# Fitting a minibinder to a deazaflavin-dependent nitroreductase

This site poses a problem of mixed chemistry. A binder must cover greasy helical surfaces and an exposed strand while also accommodating arginines and loop backbone groups, which give up hydrogen bonds to water when buried. The target is a deazaflavin-dependent nitroreductase family protein from Actinomycetes, and the binder is a 63-residue miniprotein with two helices and an acidic tail.

Target sequence: MTTKTFRSRLARALGAGKRAMYRGGRPNVVMRLWNRLDARLYSAGLVIASRAVVLQVPGRISGREITIPLAVADLDDEEYVVSMLGPKANWVRNVEAADGRVVLRRRGRSTAVQLEEVPPAERAPILRRYVAVAPAARPHLGLGPTAPLAEFERIAAEHPVFRIRKRLSP

Starting binder: SEEKRKRLLKIFLDIYDKYAEPIAYLLKKGSPESKEAAKELFSKMVNDFVIAKQALLEEDDDD

Modelled complex:
Amino acid sequence: MTTKTFRSRLARALGAGKRAMYRGGRPNVVMRLWNRLDARLYSAGLVIASRAVVLQVPGRISGREITIPLAVADLDDEEYVVSMLGPKANWVRNVEAADGRVVLRRRGRSTAVQLEEVPPAERAPILRRYVAVAPAARPHLGLGPTAPLAEFERIAAEHPVFRIRKRLSP
Amino acid sequence: SEEKRKRLLKIFLDIYDKYAEPIAYLLKKGSPESKEAAKELFSKMVNDFVIAKQALLEEDDDD
Repeated sequence: MTTKTFRSRLARALGAGKRAMYRGGRPNVVMRLWNRLDARLYSAGLVIASRAVVLQVPGRISGREITIPLAVADLDDEEYVVSMLGPKANWVRNVEAADGRVVLRRRGRSTAVQLEEVPPAERAPILRRYVAVAPAARPHLGLGPTAPLAEFERIAAEHPVFRIRKRLSP
Repeated sequence: SEEKRKRLLKIFLDIYDKYAEPIAYLLKKGSPESKEAAKELFSKMVNDFVIAKQALLEEDDDD
């Protein structure tokens, strides 16, 4: 398949998605674009492991299962999740109510984990790594990956960070 | 809500538009360096979807 053919098919899919949006429909265009790009990566011999997880935790008010997708920051062989929206985000408050005991789903596999809050003094390098691997988080922190650690130290208290630990027992 | 679904669809299409062409270009070049760059862009694209959905879901709920 030539680059010209791929671009033509991509342009048509984007146009169809925009037209469906104007008509109020919910097209499958995102899934088609995803599958097309994934097939290109597979054909090139690349296997991509997503860093993203889905957090599962009981709602602190309703008791029902709440799920929310989160990006994972990896640093020095440890994995972290970050609240870009701050300490009042619903998922953070649910995690606190559950004493950090949650389920993470990754690539179809669920793992019981303990989320351990990182003290503010230790957050800055993790927050810098987070905005490096998750560009859309940069406006939420107001910092990019080239900012000095001192800038991340300045905002560290406003962005809870949790280390992911596999639980050995409930 | 219908408005949140329309907004999310627009955000997703904008994300694809931002990343898909550069990824395709890097895969066409085919060098080990270009393939690694394509992997990193794809990972960032996935995380951009994740960040957008996370923010939208936090708007909805008391828990």

Every complex described here is a model, and every binding outcome is a prediction drawn from such models, not a measurement. Each variant makes a substitution in the binder and is compared with the working design, the best sequence up to that point.

## 1. F to M at position 49

F49, in the binder's second helix, packs against target W34. Computed for this substitution: tighter binding to the target. M49 still lies on W34, and elsewhere binder D17 gains a salt bridge with target K18. A flexible thioether may fit the indole better than a rigid phenyl ring does. M49 enters the working design.

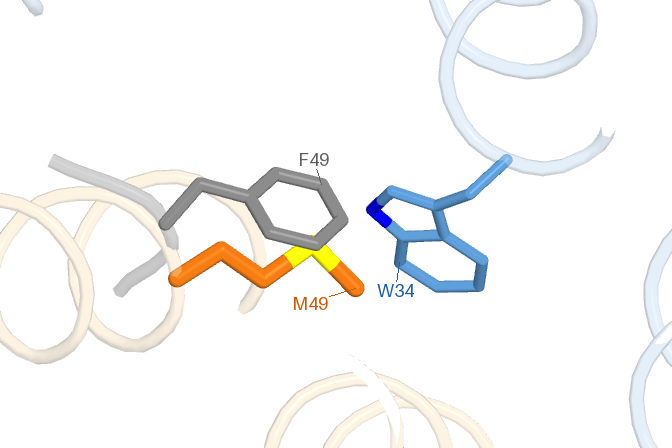
F to M at position 49 beside target W34, with the old side chain gray, the new one orange and target residues blue. These views use one predicted model apiece and draw its polar contacts as dashes; the text counts only contacts that most of the models share.

## 2. D to P at position 62

D62, in the binder's tail, only grazes target N90. There is reason to expect that proline here makes binding stronger. P62 packs on target I66, although the first helix loses contacts with target M21 and K18. Removing a poorly partnered charge from an acidic stretch may be what helps. P62 is carried forward.

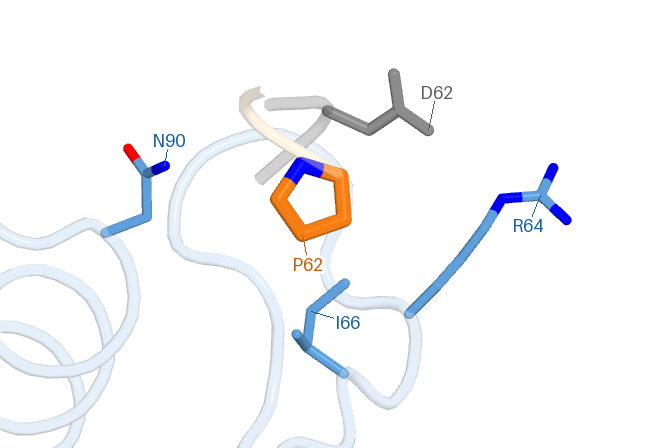
D to P at position 62, with target R64, I66 and N90.

## 3. F to Y at position 42

F42, in the second helix, rests on target L41, L46 and V47. Following the change to tyrosine, the complex is predicted to be about equally stable. Y42 hydrogen-bonds to target W34 and D38 and packs on W34, L37, L41 and I48. The new bonds may only repay the cost of taking a hydroxyl out of water. The working design keeps F42.

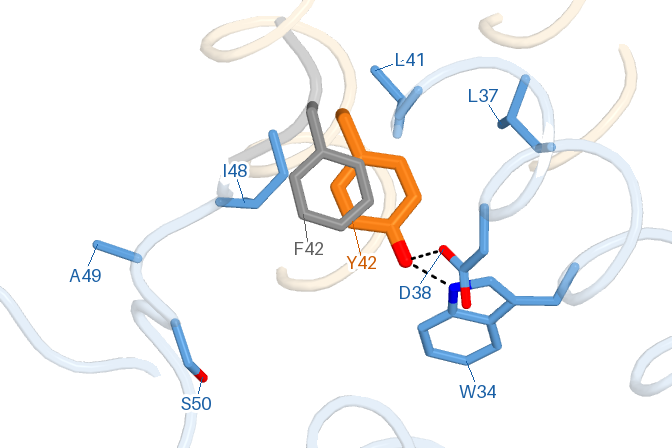
F to Y at position 42, with target residues including W34, L37, D38, L41 and I48.

## 4. K to L at position 35

K35, in the second helix, has no steady target contact in the working design. The result computed for leucine is tighter binding. L35 packs on T3, F6 and R7 of the target's N-terminal helix, while binder L8 and L9 gain contacts with target P27, M21 and G24. Leucine probably gives that helix a nonpolar surface to settle on, and the distant gains suggest a wider adjustment of the pose. L35 joins the working design.

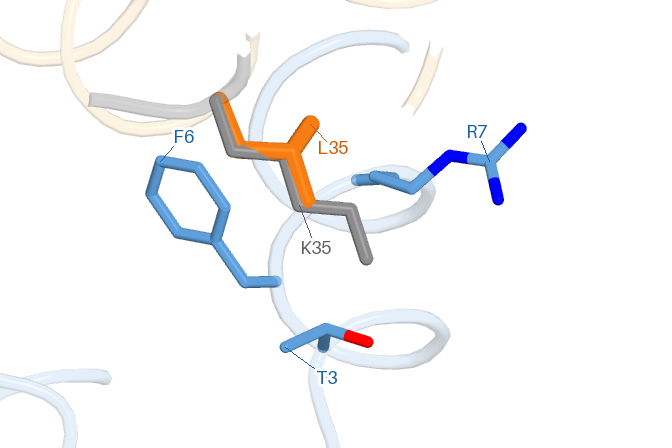
K to L at position 35, with the old binder laid onto the new pose beside target T3, F6 and R7.

## 5. R to L at position 5

R5, in the first helix, packs on target P27 and lies near the like charge of target R26. There is reason to expect that leucine makes binding weaker. L5 touches target M31 instead, and binder L8, L9 and F12 lose contacts with target G24 and P27. Any relief of repulsion seems to be outweighed by poorer seating against this part of the target. R5 stays.

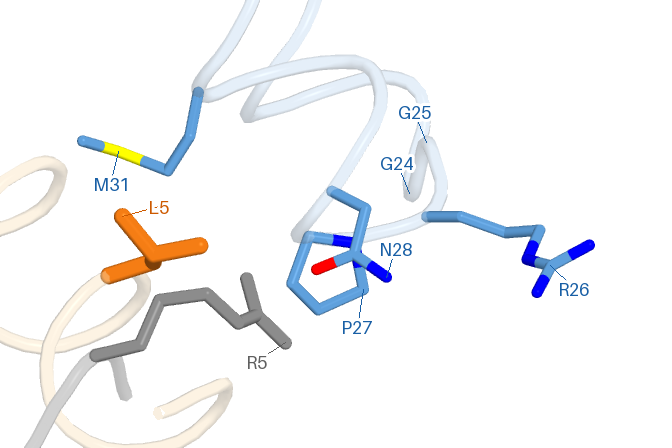
R to L at position 5, with target G24 through N28 and M31.

## 6. V to L at position 50

V50, in the second helix, sits on P69 and L70 of a target strand. Following this substitution, the modelled complex is less stable. L50 additionally reaches target A52 and A71, but the binder's tail loses bonds to target N90, R60 and R64 while gaining a different one to R60. The longer side chain may wedge the helix out of position, so touching more need not mean fitting better. V50 is retained.

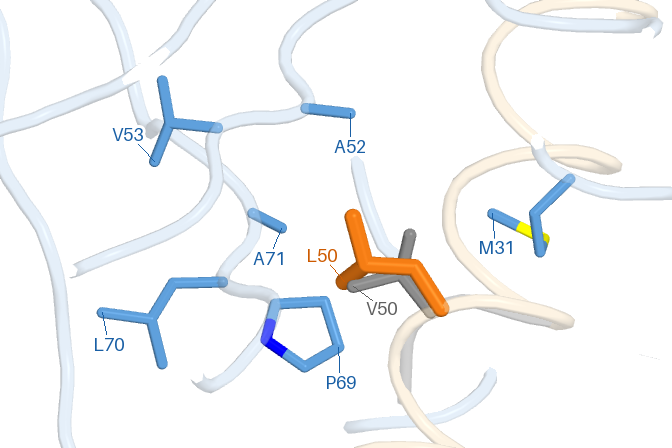
V to L at position 50, with target residues including A52, P69, L70 and A71.

## 7. I to L at position 51

I51, in the second helix, packs among target M84, A134, A136 and A137. Computed for leucine: essentially unaltered binding. L51 keeps these partners except A134, and binder Q54 loses its packing on target L70 and M84. This nonpolar patch apparently accepts either branching pattern. The working design keeps I51.

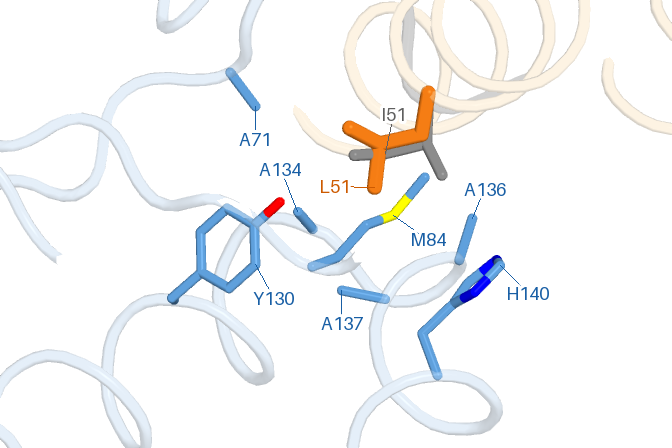
I to L at position 51, with target residues including M84, A134, A136 and A137.

## 8. A to E at position 24

A24, in the first helix, has no lasting contact with the target. Glutamate is expected to make binding neither stronger nor weaker. E24 finds no steady partner either, so its charge presumably remains in water. A24 stays.

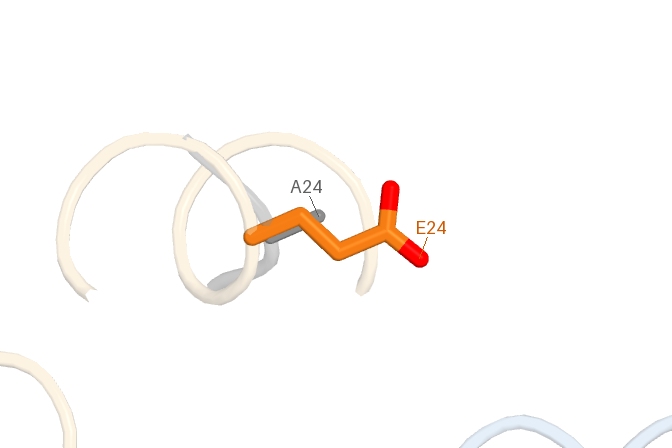
A to E at position 24, with no target residue near enough to be drawn.

## 9. P to Y at position 62

P62 packs on target I66 and N90, and its backbone hydrogen-bonds to target R64. With tyrosine in its place, the complex is predicted to be about as stable. Y62 packs on target I66, I68 and N90 and bonds to the backbone of W91, while binder Q54 and D61 each give up a contact. These exchanges may cancel, and proline's ring appears dispensable. P62 remains.

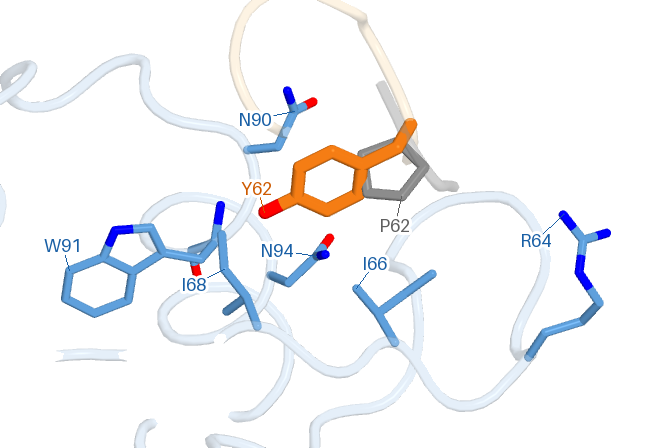
P to Y at position 62, with target R64, I66, I68, N90, W91 and N94.

## 10. R to K at position 5

Binder R5 lies against target P27, close to R26. Computed for lysine: binding much as before. K5 reproduces both the packing and the proximity of like charges. Set beside the leucine variant, this suggests that a long, unbranched chain with a water-friendly tip matters more than the guanidinium group itself. R5 is kept.

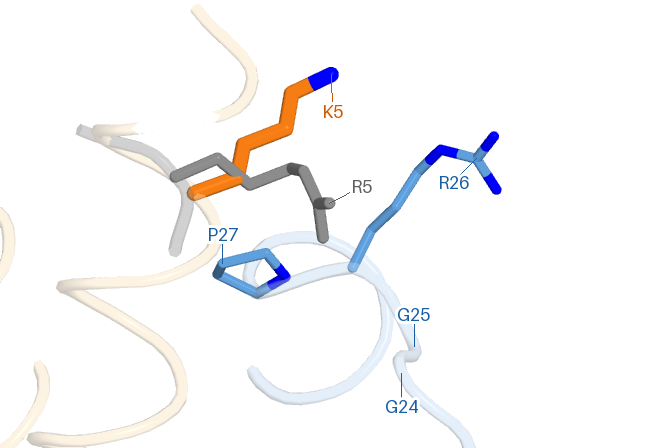
R to K at position 5, with target G24, G25, R26 and P27.

## 11. D to E at position 17

D17, in the first helix, hydrogen-bonds to target Y22. There is reason to expect that glutamate leaves binding strength about where it is. E17 makes the same bond, so the site seems to have room for either length of acid. D17 stays.

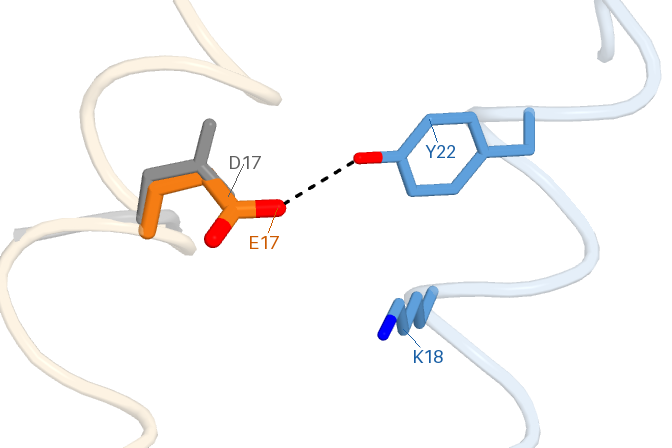
D to E at position 17, with target K18 and Y22.

## 12. D to L at position 48

D48, in the second helix, packs on target P135 and A136 and hydrogen-bonds to the A136 backbone. Following the change to leucine, the complex is predicted to be far less stable. The variant yields no reliable bound arrangement, so its contacts cannot be described. Target P135 and A136 begin a helix, where exposed backbone NH groups need acceptors, and leucine would plausibly cover them without supplying one. D48 is retained.

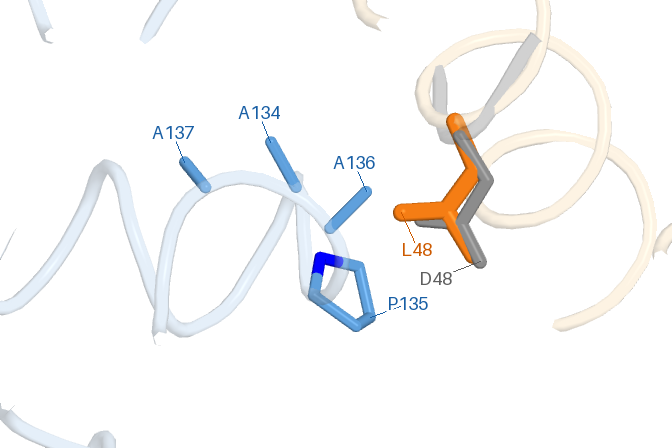
D to L at position 48, with the variant laid onto the earlier design's pose beside target A134 through A137.

## 13. D to N at position 61

D61, in the tail, forms a salt bridge with target R60 and packs on target N90. The binding computed for asparagine is about the same. N61 loses the salt bridge, its backbone bonds to N90, and neighboring tail residues trade contacts. An adaptable tail may readily compensate for a lost ion pair. D61 remains.

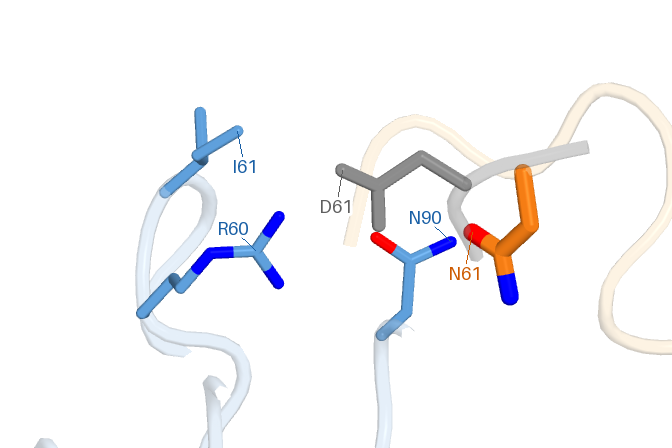
D to N at position 61, with target R60, I61 and N90.

## 14. D to N at position 48

Binder D48 lies on target P135 and A136, bonded to the backbone of A136. There is reason to expect that asparagine makes binding weaker. N48 preserves these contacts, so they alone do not explain the drop, though binder Q54 loses its bond to the target P69 backbone. A carboxylate probably suits the positive end of the target helix better than a neutral amide. That would fit asparagine's predicted loss and leucine's much larger one. D48 stays.

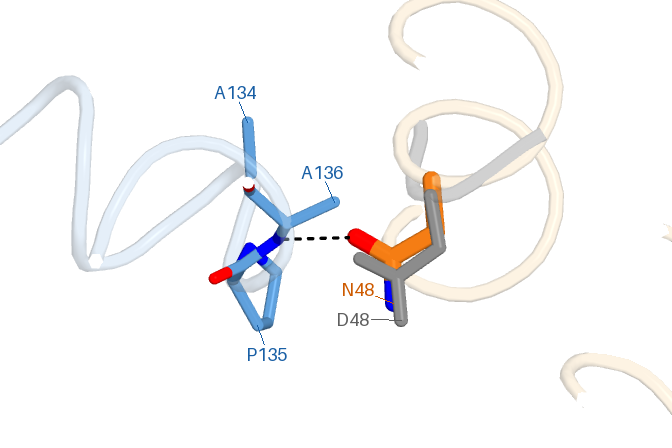
D to N at position 48, with target A134, P135 and A136.

## 15. P to A at position 62

Binder P62 contacts target I66 and N90 and makes a backbone bond to R64. After the change to alanine, the modelled complex is about equally stable, although A62 merely brushes target R60 and N90. Since proline, tyrosine and alanine fare alike, the earlier gain here more likely comes from removing aspartate than from packing on I66. P62 is kept.

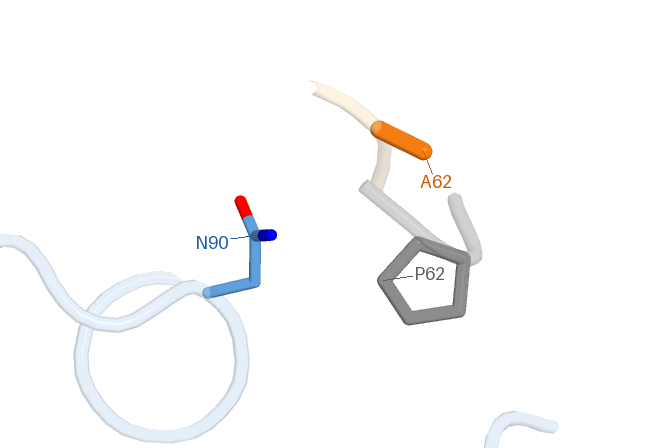
P to A at position 62, with the old binder laid onto the new pose beside target N90.

## 16. F to L at position 42

In the current pose, binder F42 packs on target L10, L14, W34 and L37. Computed for leucine: little change in binding. L42 keeps only L10, and binder M49 loses its contact with target W34. The contacts do not explain why this costs so little, but an aromatic ring appears optional. F42 stays.

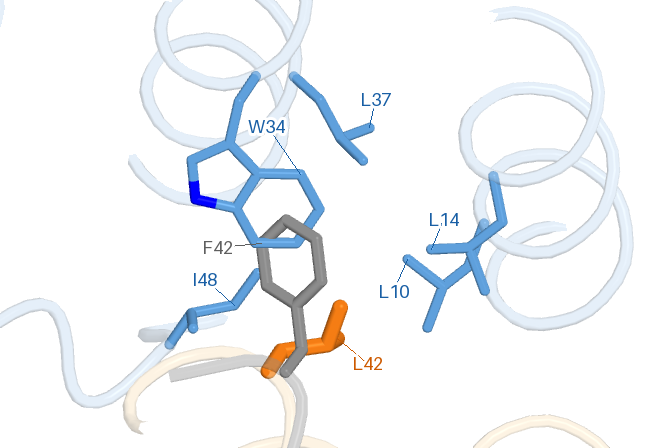
F to L at position 42, with target L10, L14, W34, L37 and I48.

## 17. V to Y at position 46

V46, in the second helix, packs on target W34. Tyrosine is expected to make binding neither stronger nor weaker. Y46 adds contacts with target M31 and A52, but binder F42 leaves target L37 and binder S43 loses its bond to target R51. The ring may gain about as much as it disturbs. V46 is retained.

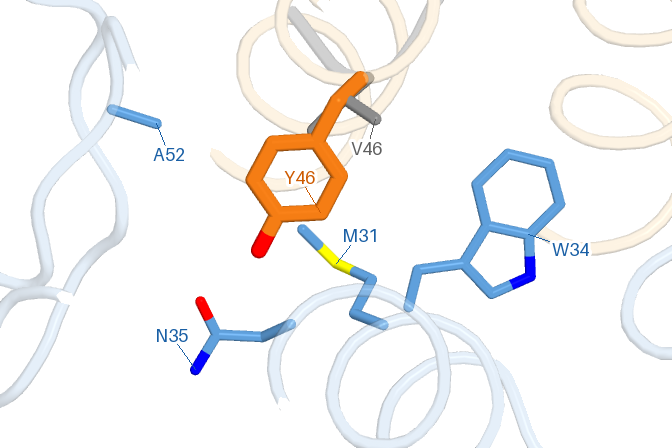
V to Y at position 46, with target M31, W34, N35 and A52.

## What the target wants from a binder

The best design is variant 4, which combines F to M at position 49, D to P at position 62 and K to L at position 35. Its predicted binding is far better than that of the start, and its interface is modelled with confidence.

Final binder: SEEKRKRLLKIFLDIYDKYAEPIAYLLKKGSPESLEAAKELFSKMVNDMVIAKQALLEEDDPD

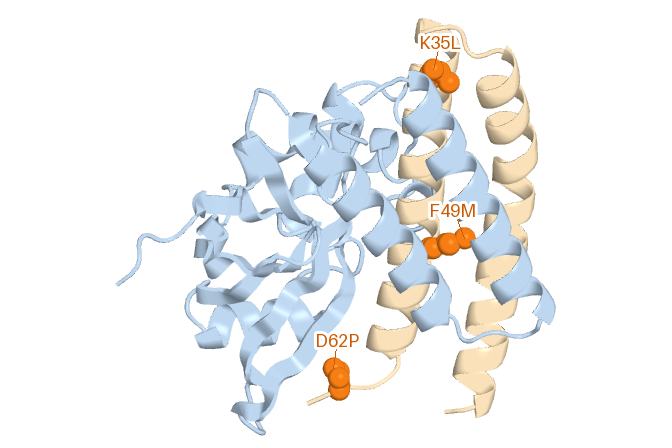
The whole final complex, with the target pale blue, the binder pale orange and side chains that differ from the start shown as orange spheres.

The predictions favor a nonpolar face on the binder's second helix, with leucine at 35 against the target's N-terminal helix, methionine at 49 on target W34 and compact valine at 50 on target P69 and L70. Binder positions 42, 46 and 51 also pack at the interface but accept the other aromatic or aliphatic side chains tried. The most demanding position tested is 48, where aspartate meets the backbone of target A136.

On the first helix, the predictions favor arginine or lysine at 5 beside target P27 and accept either acid at 17 beside target Y22. Binder L9, F12, L13 and Y16 cover target M21 and its surroundings, while N47, Q54 and E58 bond to the target backbone, though none of these is tested by substitution. In the tail, each uncharged residue tried serves at 62, and the charge at 61 is optional.

The choices to avoid, according to the models, are leucine or asparagine at 48, leucine at 5 or 50, and aspartate at 62. Added contacts alone are a poor guide, because predicted binding can hold steady or fall as a side chain touches more of the target.